The binder, a nanobody, covers a patch of a 2Fe-2S ferredoxin where strands carrying both hydrophobic and charged side chains meet a short helix and nearby loops.

Target sequence: MIPQTVKVIFIINDTEEKMVDAQIGLSLLEVAHHNKIDLEGACEGSLACSTCHVIVDPGWYKKLPLPVEEEEDMLDLAFGLTNTSRLGCQIIITEELDGLIVKLPIATRNVSLL

Starting binder: EVQLVESGGGVVQPGGSLRLSCAASGFTFSRYNDAWYRQAAGIERELIASITPSGRTYYVDSVKGRFTISRDNSENTMYLQMNSLRAEDTGLYYCARWELTPRGRLYWGQGTLVTVSS

Structure prediction before any mutation:
């Protein structure tokens, strides 16, 4: 049986985007790693870091389950936090997410609280 | 200053067509995810179509095959061609532009009303 997939679009940087087949049931972080997309996940999805921070398309953000309290707490530590930020390890791919668009924050730059 | 201005809304009978336009001005960055949203009475604004910088399109199932999003970068304008309109398509239609930089903002137009009534 071939695993069921949906299309997910990663906006990687100012010049690059990738559309990938995302297996239903995987986290967005796992999808990124399976497709060699450079999304950091230092704690391997354990909610002990905010390195898998993604910024979700505002139209798609409303379709995601609300983050649990632990995710919200960890997100508060992310640089460049936006109103539609999530941790990629907490987004589980479902059939309803076909066409999901996320952008990566710049992995090597910290947006300080200047 | 950045601005998005929608036009083309109006009253149309079921089965009819409308073409919405969204003129963009004042933007200095070149990569955007452009989109149309729809807001029916008593419902939150919902994404209905989008187009990526490379031209990839997305449509929600309820409009797939009937609506077409497009963009003319030389005119700095995006469009929504709406065919086979239904009563449930009635609502305020907003264009939106999402800047694809780390601090990029989502910009909204003011909305244009589409009424589909028999």
């Amino acid at each position: 049986m071939i695993p069921q997939t949906v299309k997910v679009i990663f906006i990687i940087n100012d010049t690059e985007e990738k559309m990938v087949d995302a297996q239903i049931g995987l986290s967005l972080l796992e999808v990124a790693h399976h497709n060699k997309i450079d999304l950091e996940g230092a704690c391997e999805g354990s909610l002990a870091c905010s390195t898998c921070h993604v910024i979700v398309d505002p139209g798609w953000y409303k379709k995601l389950p609300l983050p649990v309290e632990e995710e919200e707490d960890m997100l508060d530590l992310a640089f460049g936090l936006t109103n539609t930020s999530r941790l990629g390890c907490q987004i589980i791919i479902t059939e309803e997410l076909d066409g999901l668009i996320v952008k990566l924050p710049i992995a090597t730059r910290n947006v300080s609280l200047l | 200053e950045v601005q998005l201005v929608e036009s083309g809304g109006g009253v149309v009978q079921p089965g009819g067509s409308l073409r919405l336009s969204c003129a963009a001005s004042g933007f200095t960055f070149s990569r955007y995810n452009d989109a149309w949203y729809r807001q029916a009475a008593g419902i939150e604004r919902e994404l209905i179509a989008s187009i990526t910088p490379s031209g990839r399109t997305y449509y929600v199932d309820s409009v797939k095959g009937r609506f077409t999003i497009s963009r003319d970068n030389s005119e700095n304008t995006m469009y929504l061609q709406m065919n086979s309109l239904r009563a449930e398509d009635t609502g305020l239609y907003y264009c939106a532009r999402w800047e694809l930089t780390p601090r990029g903002r989502l910009y909204w137009g003011q909305g244009t009303l589409v009424t589909v009534s028999s």

All structures and changes in binding described here are computed, not measured. Residues are numbered sequentially along each chain, without an antibody scheme. Each design mutates the template, meaning the best binder so far.

Is R31A+L106Y likely to make the binder stickier toward the target?

Result: No, likely less sticky. In the template, Arg31 of CDR1 hydrogen-bonds to the backbone of target Asp14 and forms a salt bridge with target Glu17, while Leu106 of CDR3 rests on target Pro58. The design has no reliable pose, and neither mutation can be blamed alone.

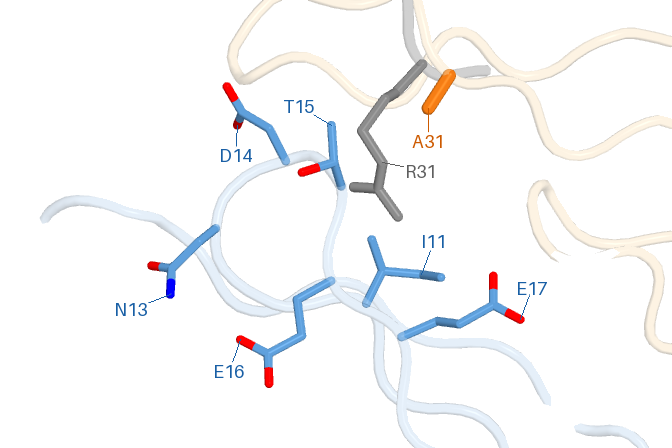
R31A near target Asp14, Thr15 and Glu17, with the old side chain gray, the new one orange and target residues blue. Throughout, dashed lines are the polar contacts of just the one model drawn; only those that persist from model to model count as bonds in the text.

How would you categorise Y58G: affinity-enhancing, affinity-reducing or affinity-neutral?

Result: Predicted to be strongly affinity-reducing. Tyr58 of CDR2 lies against target Trp60. Glycine has no side chain to replace that aromatic contact, a plausible cause, although the design's pose is uncertain.

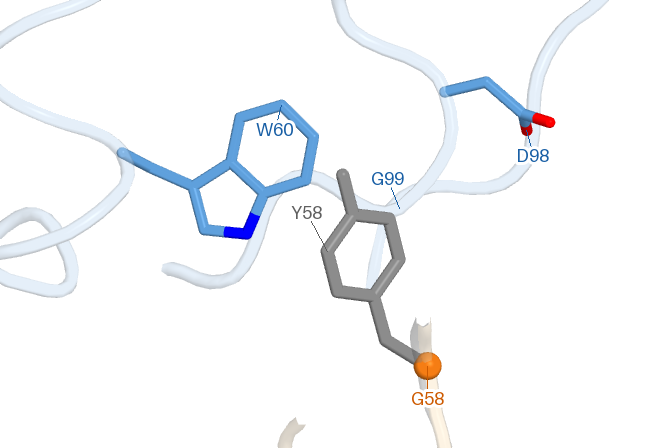
Y58G laid onto the template's pose, near target Trp60, Asp98 and Gly99.

True or false: compared with the template, N33E+E99D changes binding very little?

Result: False; predicted binding deteriorates sharply. Asn33 of CDR1 hydrogen-bonds to target Asp57, and the backbone of Glu99 in CDR3 bonds to target Lys103. No dependable pose emerges, but a glutamate facing target Asp57 may be repelled.

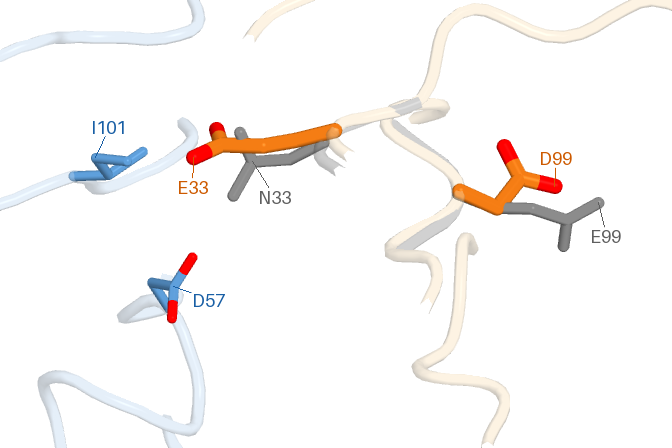
N33E+E99D laid onto the template's pose, near target Asp57 and Ile101.

Is E99D alone likely to make the binder stickier?

Result: Yes, likely much stickier, and this design becomes the template. The shorter Asp99 keeps the backbone bond to target Lys103. Elsewhere, target Glu17 gains contacts with binder Thr52 and Ser54 and loses its salt bridge to binder Arg31. These shifts do not clearly explain so large a gain, but the outcome points to N33E as the harmful half of the previous pair.

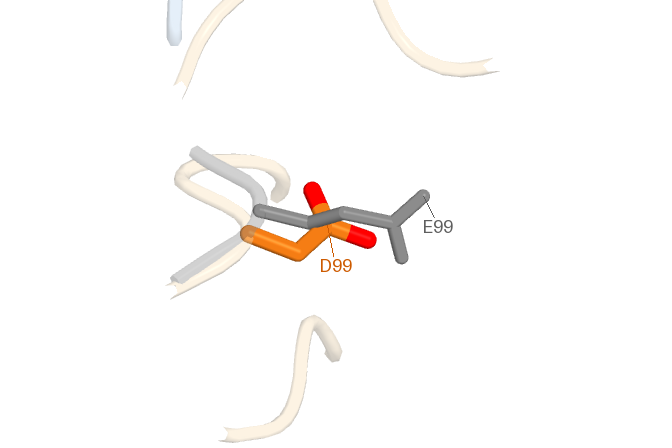
E99D, with no target residue close enough to be drawn.

Is P102L affinity-enhancing, affinity-reducing or affinity-neutral?

Result: Affinity-reducing, as modelled. Pro102 of CDR3 only grazes the target in this template, whereas leucine reaches target Ile106. Binder Arg31 regains its salt bridge, but Thr52 stops packing against target Glu17, so the new contacts may come at a cost to CDR2.

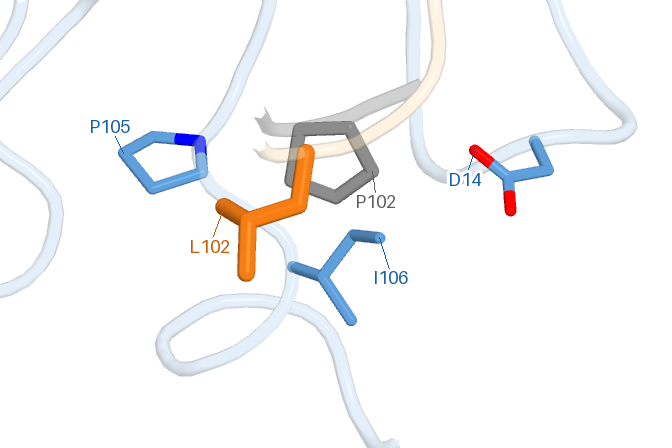
P102L beside target Asp14, Pro105 and Ile106.

True or false: T52K leaves binding much as it is?

Result: False; computed binding deteriorates greatly. Thr52 of CDR2 both hydrogen-bonds to target Glu17 and nestles against it. Lysine offers a complementary charge yet yields no reliable pose, perhaps because it is too long for the space.

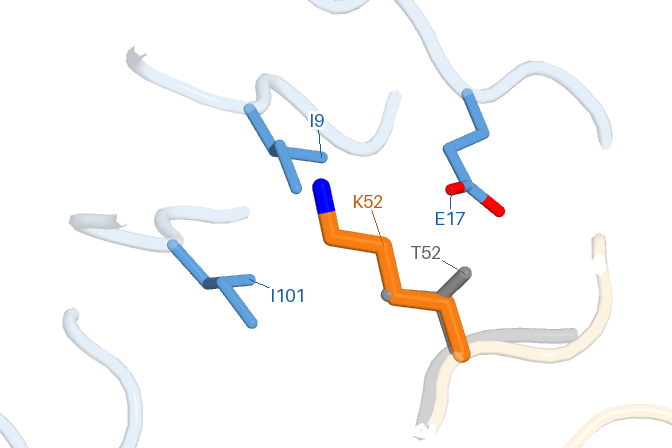
T52K laid onto the template's pose, near target Ile9, Glu17 and Ile101.

Is N33V+R56N likely to make the binder stickier?

Result: Yes, likely stickier, and both mutations join the template. Val33 gives up the hydrogen bond to target Asp57 and makes little contact. In CDR2, Asn56 replaces a salt bridge to target Glu17 with a hydrogen bond, and touches target Ile9 as well as Met19. Binder Asp99 loses its backbone bond. Either mutation could account for the gain.

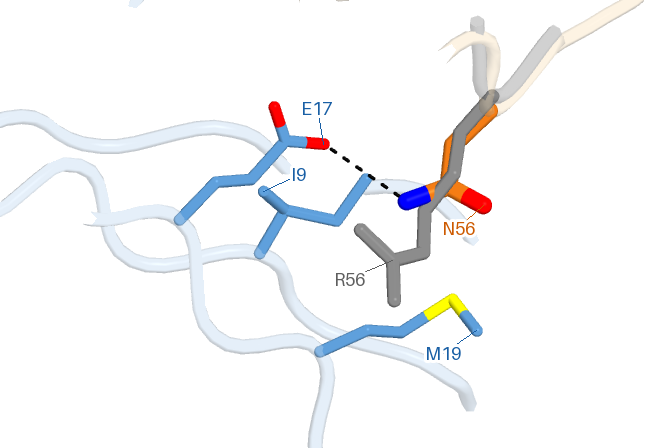
R56N beside target Ile9, Glu17 and Met19.

Which describes T52W: affinity-enhancing, affinity-reducing or affinity-neutral?

Result: Strongly affinity-reducing in the prediction. Tryptophan removes the hydroxyl that bonds to target Glu17 and adds a bulky ring system. The design cannot be placed with confidence, so crowding is only an inference.

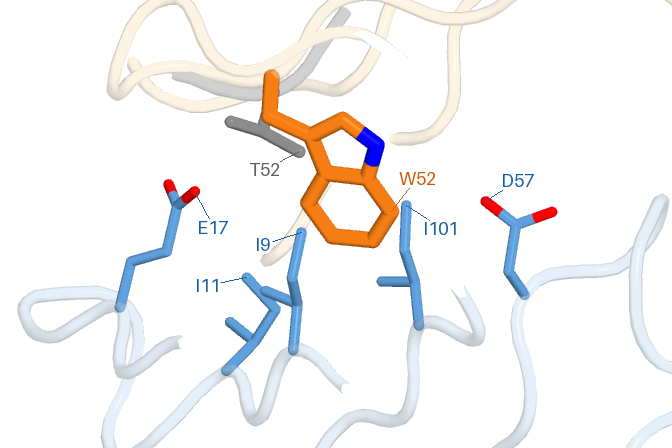
T52W laid onto the template's pose, near target Ile9, Ile11, Glu17 and Ile101.

True or false: T101H changes binding very little?

Result: True, as predicted. Thr101 of CDR3 bonds through its backbone to target Lys103, which histidine merely brushes. That bond seems dispensable, and the template keeps threonine.

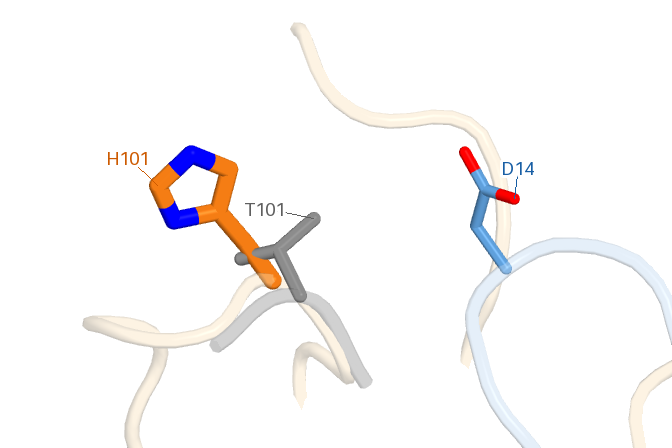
T101H beside target Asp14.

Is T52Y+N56I likely to make the binder stickier?

Result: No, likely far less sticky. Tyr52 settles against target Ile9 and Ile101, while Ile56 hardly reaches the target. Both positions lose their hydrogen bonds to target Glu17, and the added hydrophobic contact apparently cannot compensate.

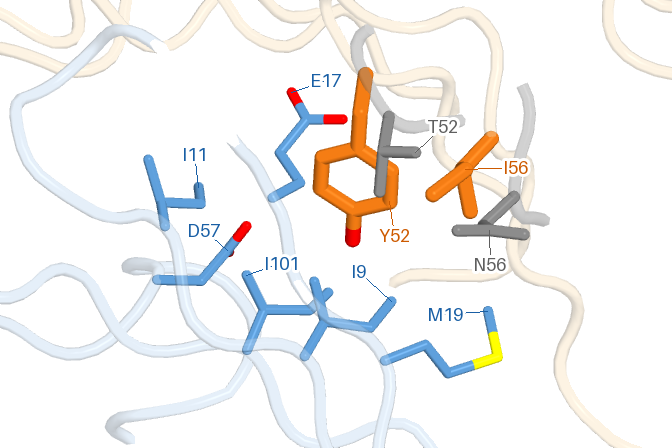
T52Y+N56I among target Ile9, Glu17, Met19 and Ile101.

How would you categorise N56Y: affinity-enhancing, affinity-reducing or affinity-neutral?

Result: Predicted to be affinity-neutral, so Asn56 stays. Tyrosine still covers target Ile9 and Met19 but drops the bond to target Glu17, and binder Val33 now meets target Ile101. Position 56 appears able to do without its hydrogen bond.

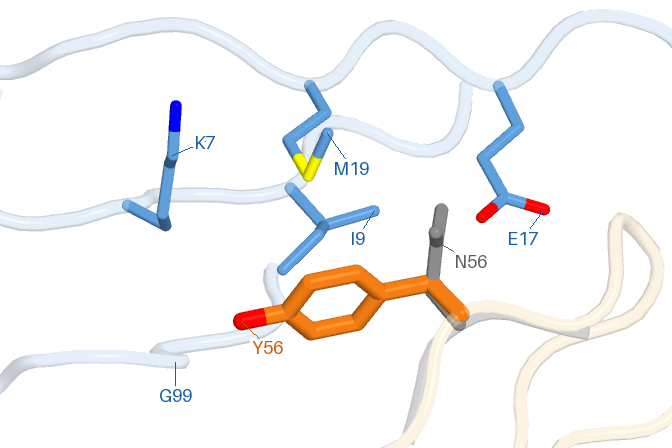
N56Y beside target Ile9, Glu17 and Met19.

True or false: R31K makes little difference to binding?

Result: True in the model, and the template stands. Arg31 bonds to the backbone of target Asp14 and leans on that residue and target Thr15. Lysine keeps only a glancing contact, which suggests that these interactions contribute little.

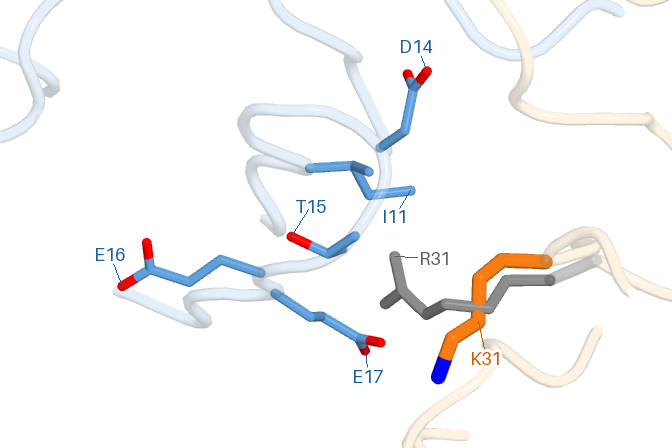
R31K beside target Asp14, Thr15 and Glu17.

Is R31Y+R103D likely to make the binder stickier?

Result: No, likely unchanged, and neither mutation is kept. Tyr31 trades contacts with target Asp14 for packing on target Ile11 and a bond to the backbone of target Thr15. Binder position 103, in CDR3, has no steady contact before or after its charge reversal.

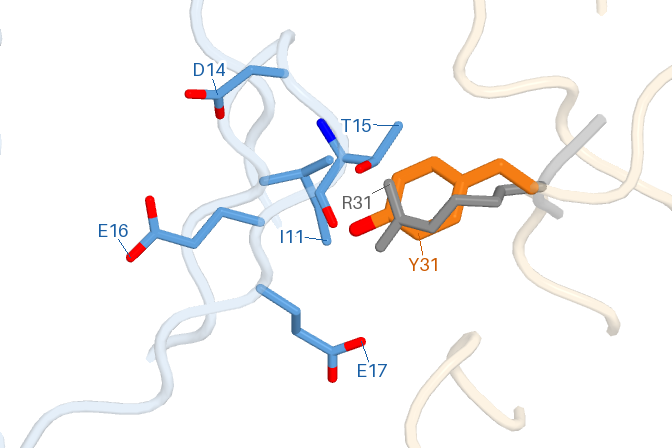
R31Y beside target Ile11, Asp14 and Thr15.

Is T52D+P53I affinity-enhancing, affinity-reducing or affinity-neutral?

Result: Expected to be strongly affinity-reducing. Binder Thr52 bonds to target Glu17, which the neighbouring Pro53 only skims. Aspartate could repel that glutamate, and losing proline could reshape CDR2. The pose is uncertain, and the two effects cannot be separated.

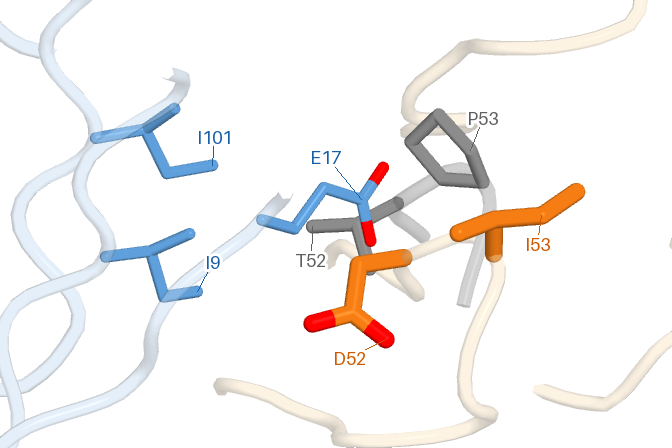
T52D+P53I near target Ile9, Glu17 and Ile101.

True or false: compared with the template, N56M+W98S changes binding very little?

Result: True, by prediction, so the template is retained. Trp98 of CDR3 spreads over target Ile55 through Pro58 and Lys103, whereas serine touches target Pro58 and hydrogen-bonds to target Asp57. Met56 loses a hydrogen bond but lies along target Ile9 and Glu17 through Met19. The pose shifts: binder Arg31 gains a salt bridge to target Asp14, and binder Tyr37 leaves target Gly59. Gains and losses may cancel.

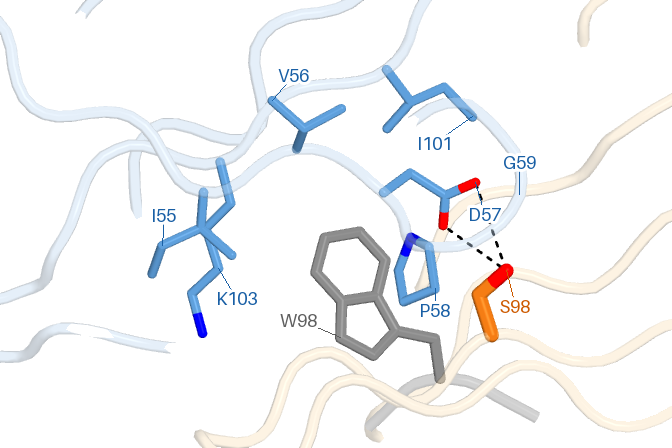
W98S beside target Ile55, Asp57, Pro58 and Lys103.

Is V33I+S50F likely to make the binder stickier?

Result: No, likely much less sticky. Val33 of CDR1 and Ser50 of CDR2 both sit just within reach of target Ile101. Enlarging them together may overfill the gap, though there is no trustworthy pose to confirm it.

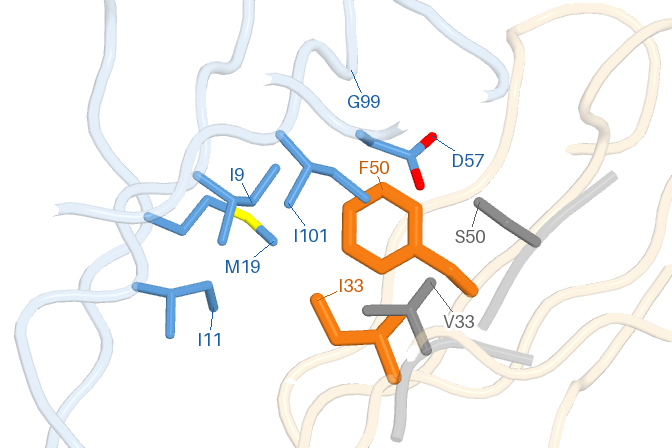
V33I+S50F near target Ile9, Asp57 and Ile101.

Which describes Y58W+P102G: affinity-enhancing, affinity-reducing or affinity-neutral?

Result: Predicted to be affinity-enhancing, and both mutations enter the template. The larger Trp58 keeps the contact with target Trp60, reaches target Lys63 and hydrogen-bonds to the backbone of target Asp98. Gly102 exchanges proline's contact with target Ile106 for backbone bonds to target Asp14 and Lys103, perhaps helped by its flexibility. Binder Arg103 now meets target Thr82, while binder Arg31 and Thr101 lose hydrogen bonds. The gain can be credited only to the pair.

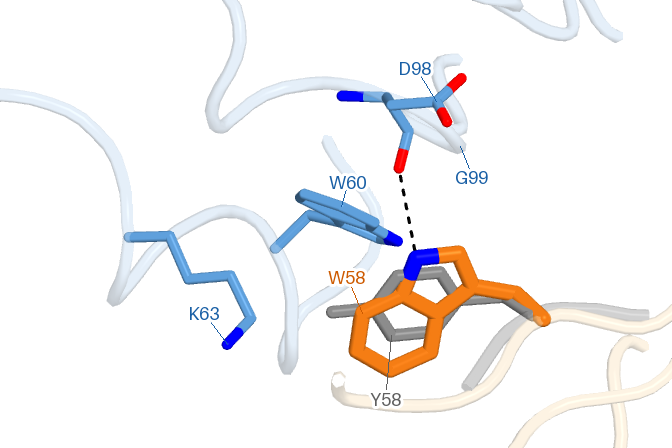
Y58W beside target Trp60, Lys63 and Asp98.

True or false: P53K changes binding very little?

Result: False; modelled binding deteriorates. Lys53 makes a backbone hydrogen bond to target Glu17, which proline scarcely contacts. The contacts do not explain the loss, though proline's rigidity may help hold CDR2 in shape.

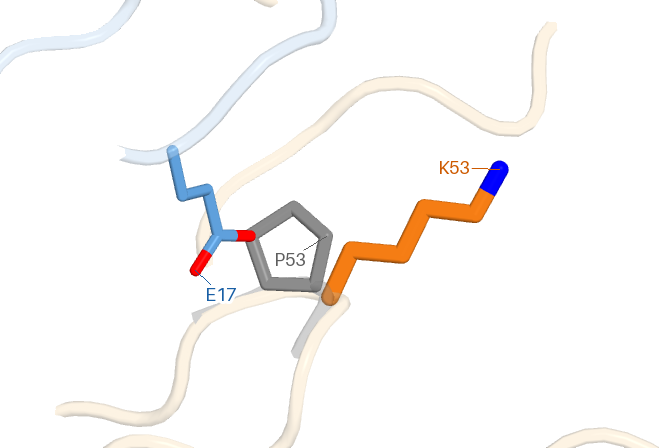
P53K beside target Glu17.

The best design overall carries N33V+R56N+Y58W+E99D+P102G. It has a confidently modelled interface and is predicted to bind far better than the start.

Final binder: EVQLVESGGGVVQPGGSLRLSCAASGFTFSRYVDAWYRQAAGIERELIASITPSGNTWYVDSVKGRFTISRDNSENTMYLQMNSLRAEDTGLYYCARWDLTGRGRLYWGQGTLVTVSS

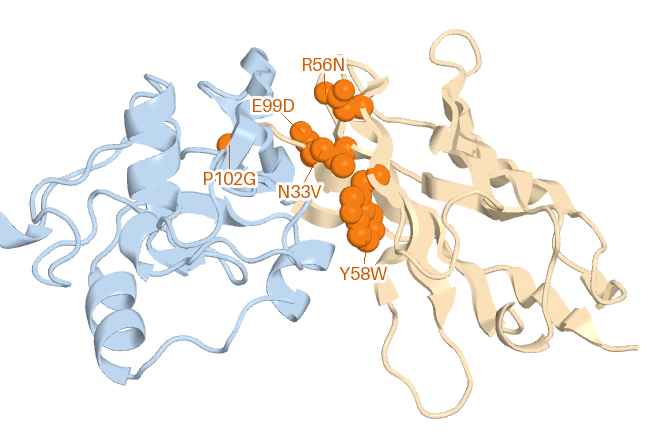
The final complex, with the target pale blue, the binder pale orange and side chains that differ from the start as orange spheres.

The predictions favor a binder that holds target Glu17 with small, uncharged polar side chains in CDR2. Thr52 is the clearest case, since every design replacing it fares far worse, and Ser54 and Asn56 bond to the same glutamate. They also favor an aromatic residue at binder position 58 against target Trp60, and aspartate over glutamate at binder position 99, the only gain traced to a single mutation. Val33 with Asn56, and Trp58 with Gly102, are supported as pairs.

Around this core, framework residues Tyr37, Arg45 and Leu47 meet the target's helix. In CDR3, Trp98, Leu100 and the Gly102 backbone gather around target Lys103. Binder positions 31, 56 and 101 tolerate some substitutions, and Trp98 can give way to serine when paired with Met56.

The predictions argue against bulky or charged side chains at binder position 52, glycine at 58, glutamate at 33, lysine at 53, leucine at 102, the pair R31A+L106Y, and enlarging 33 and 50 together.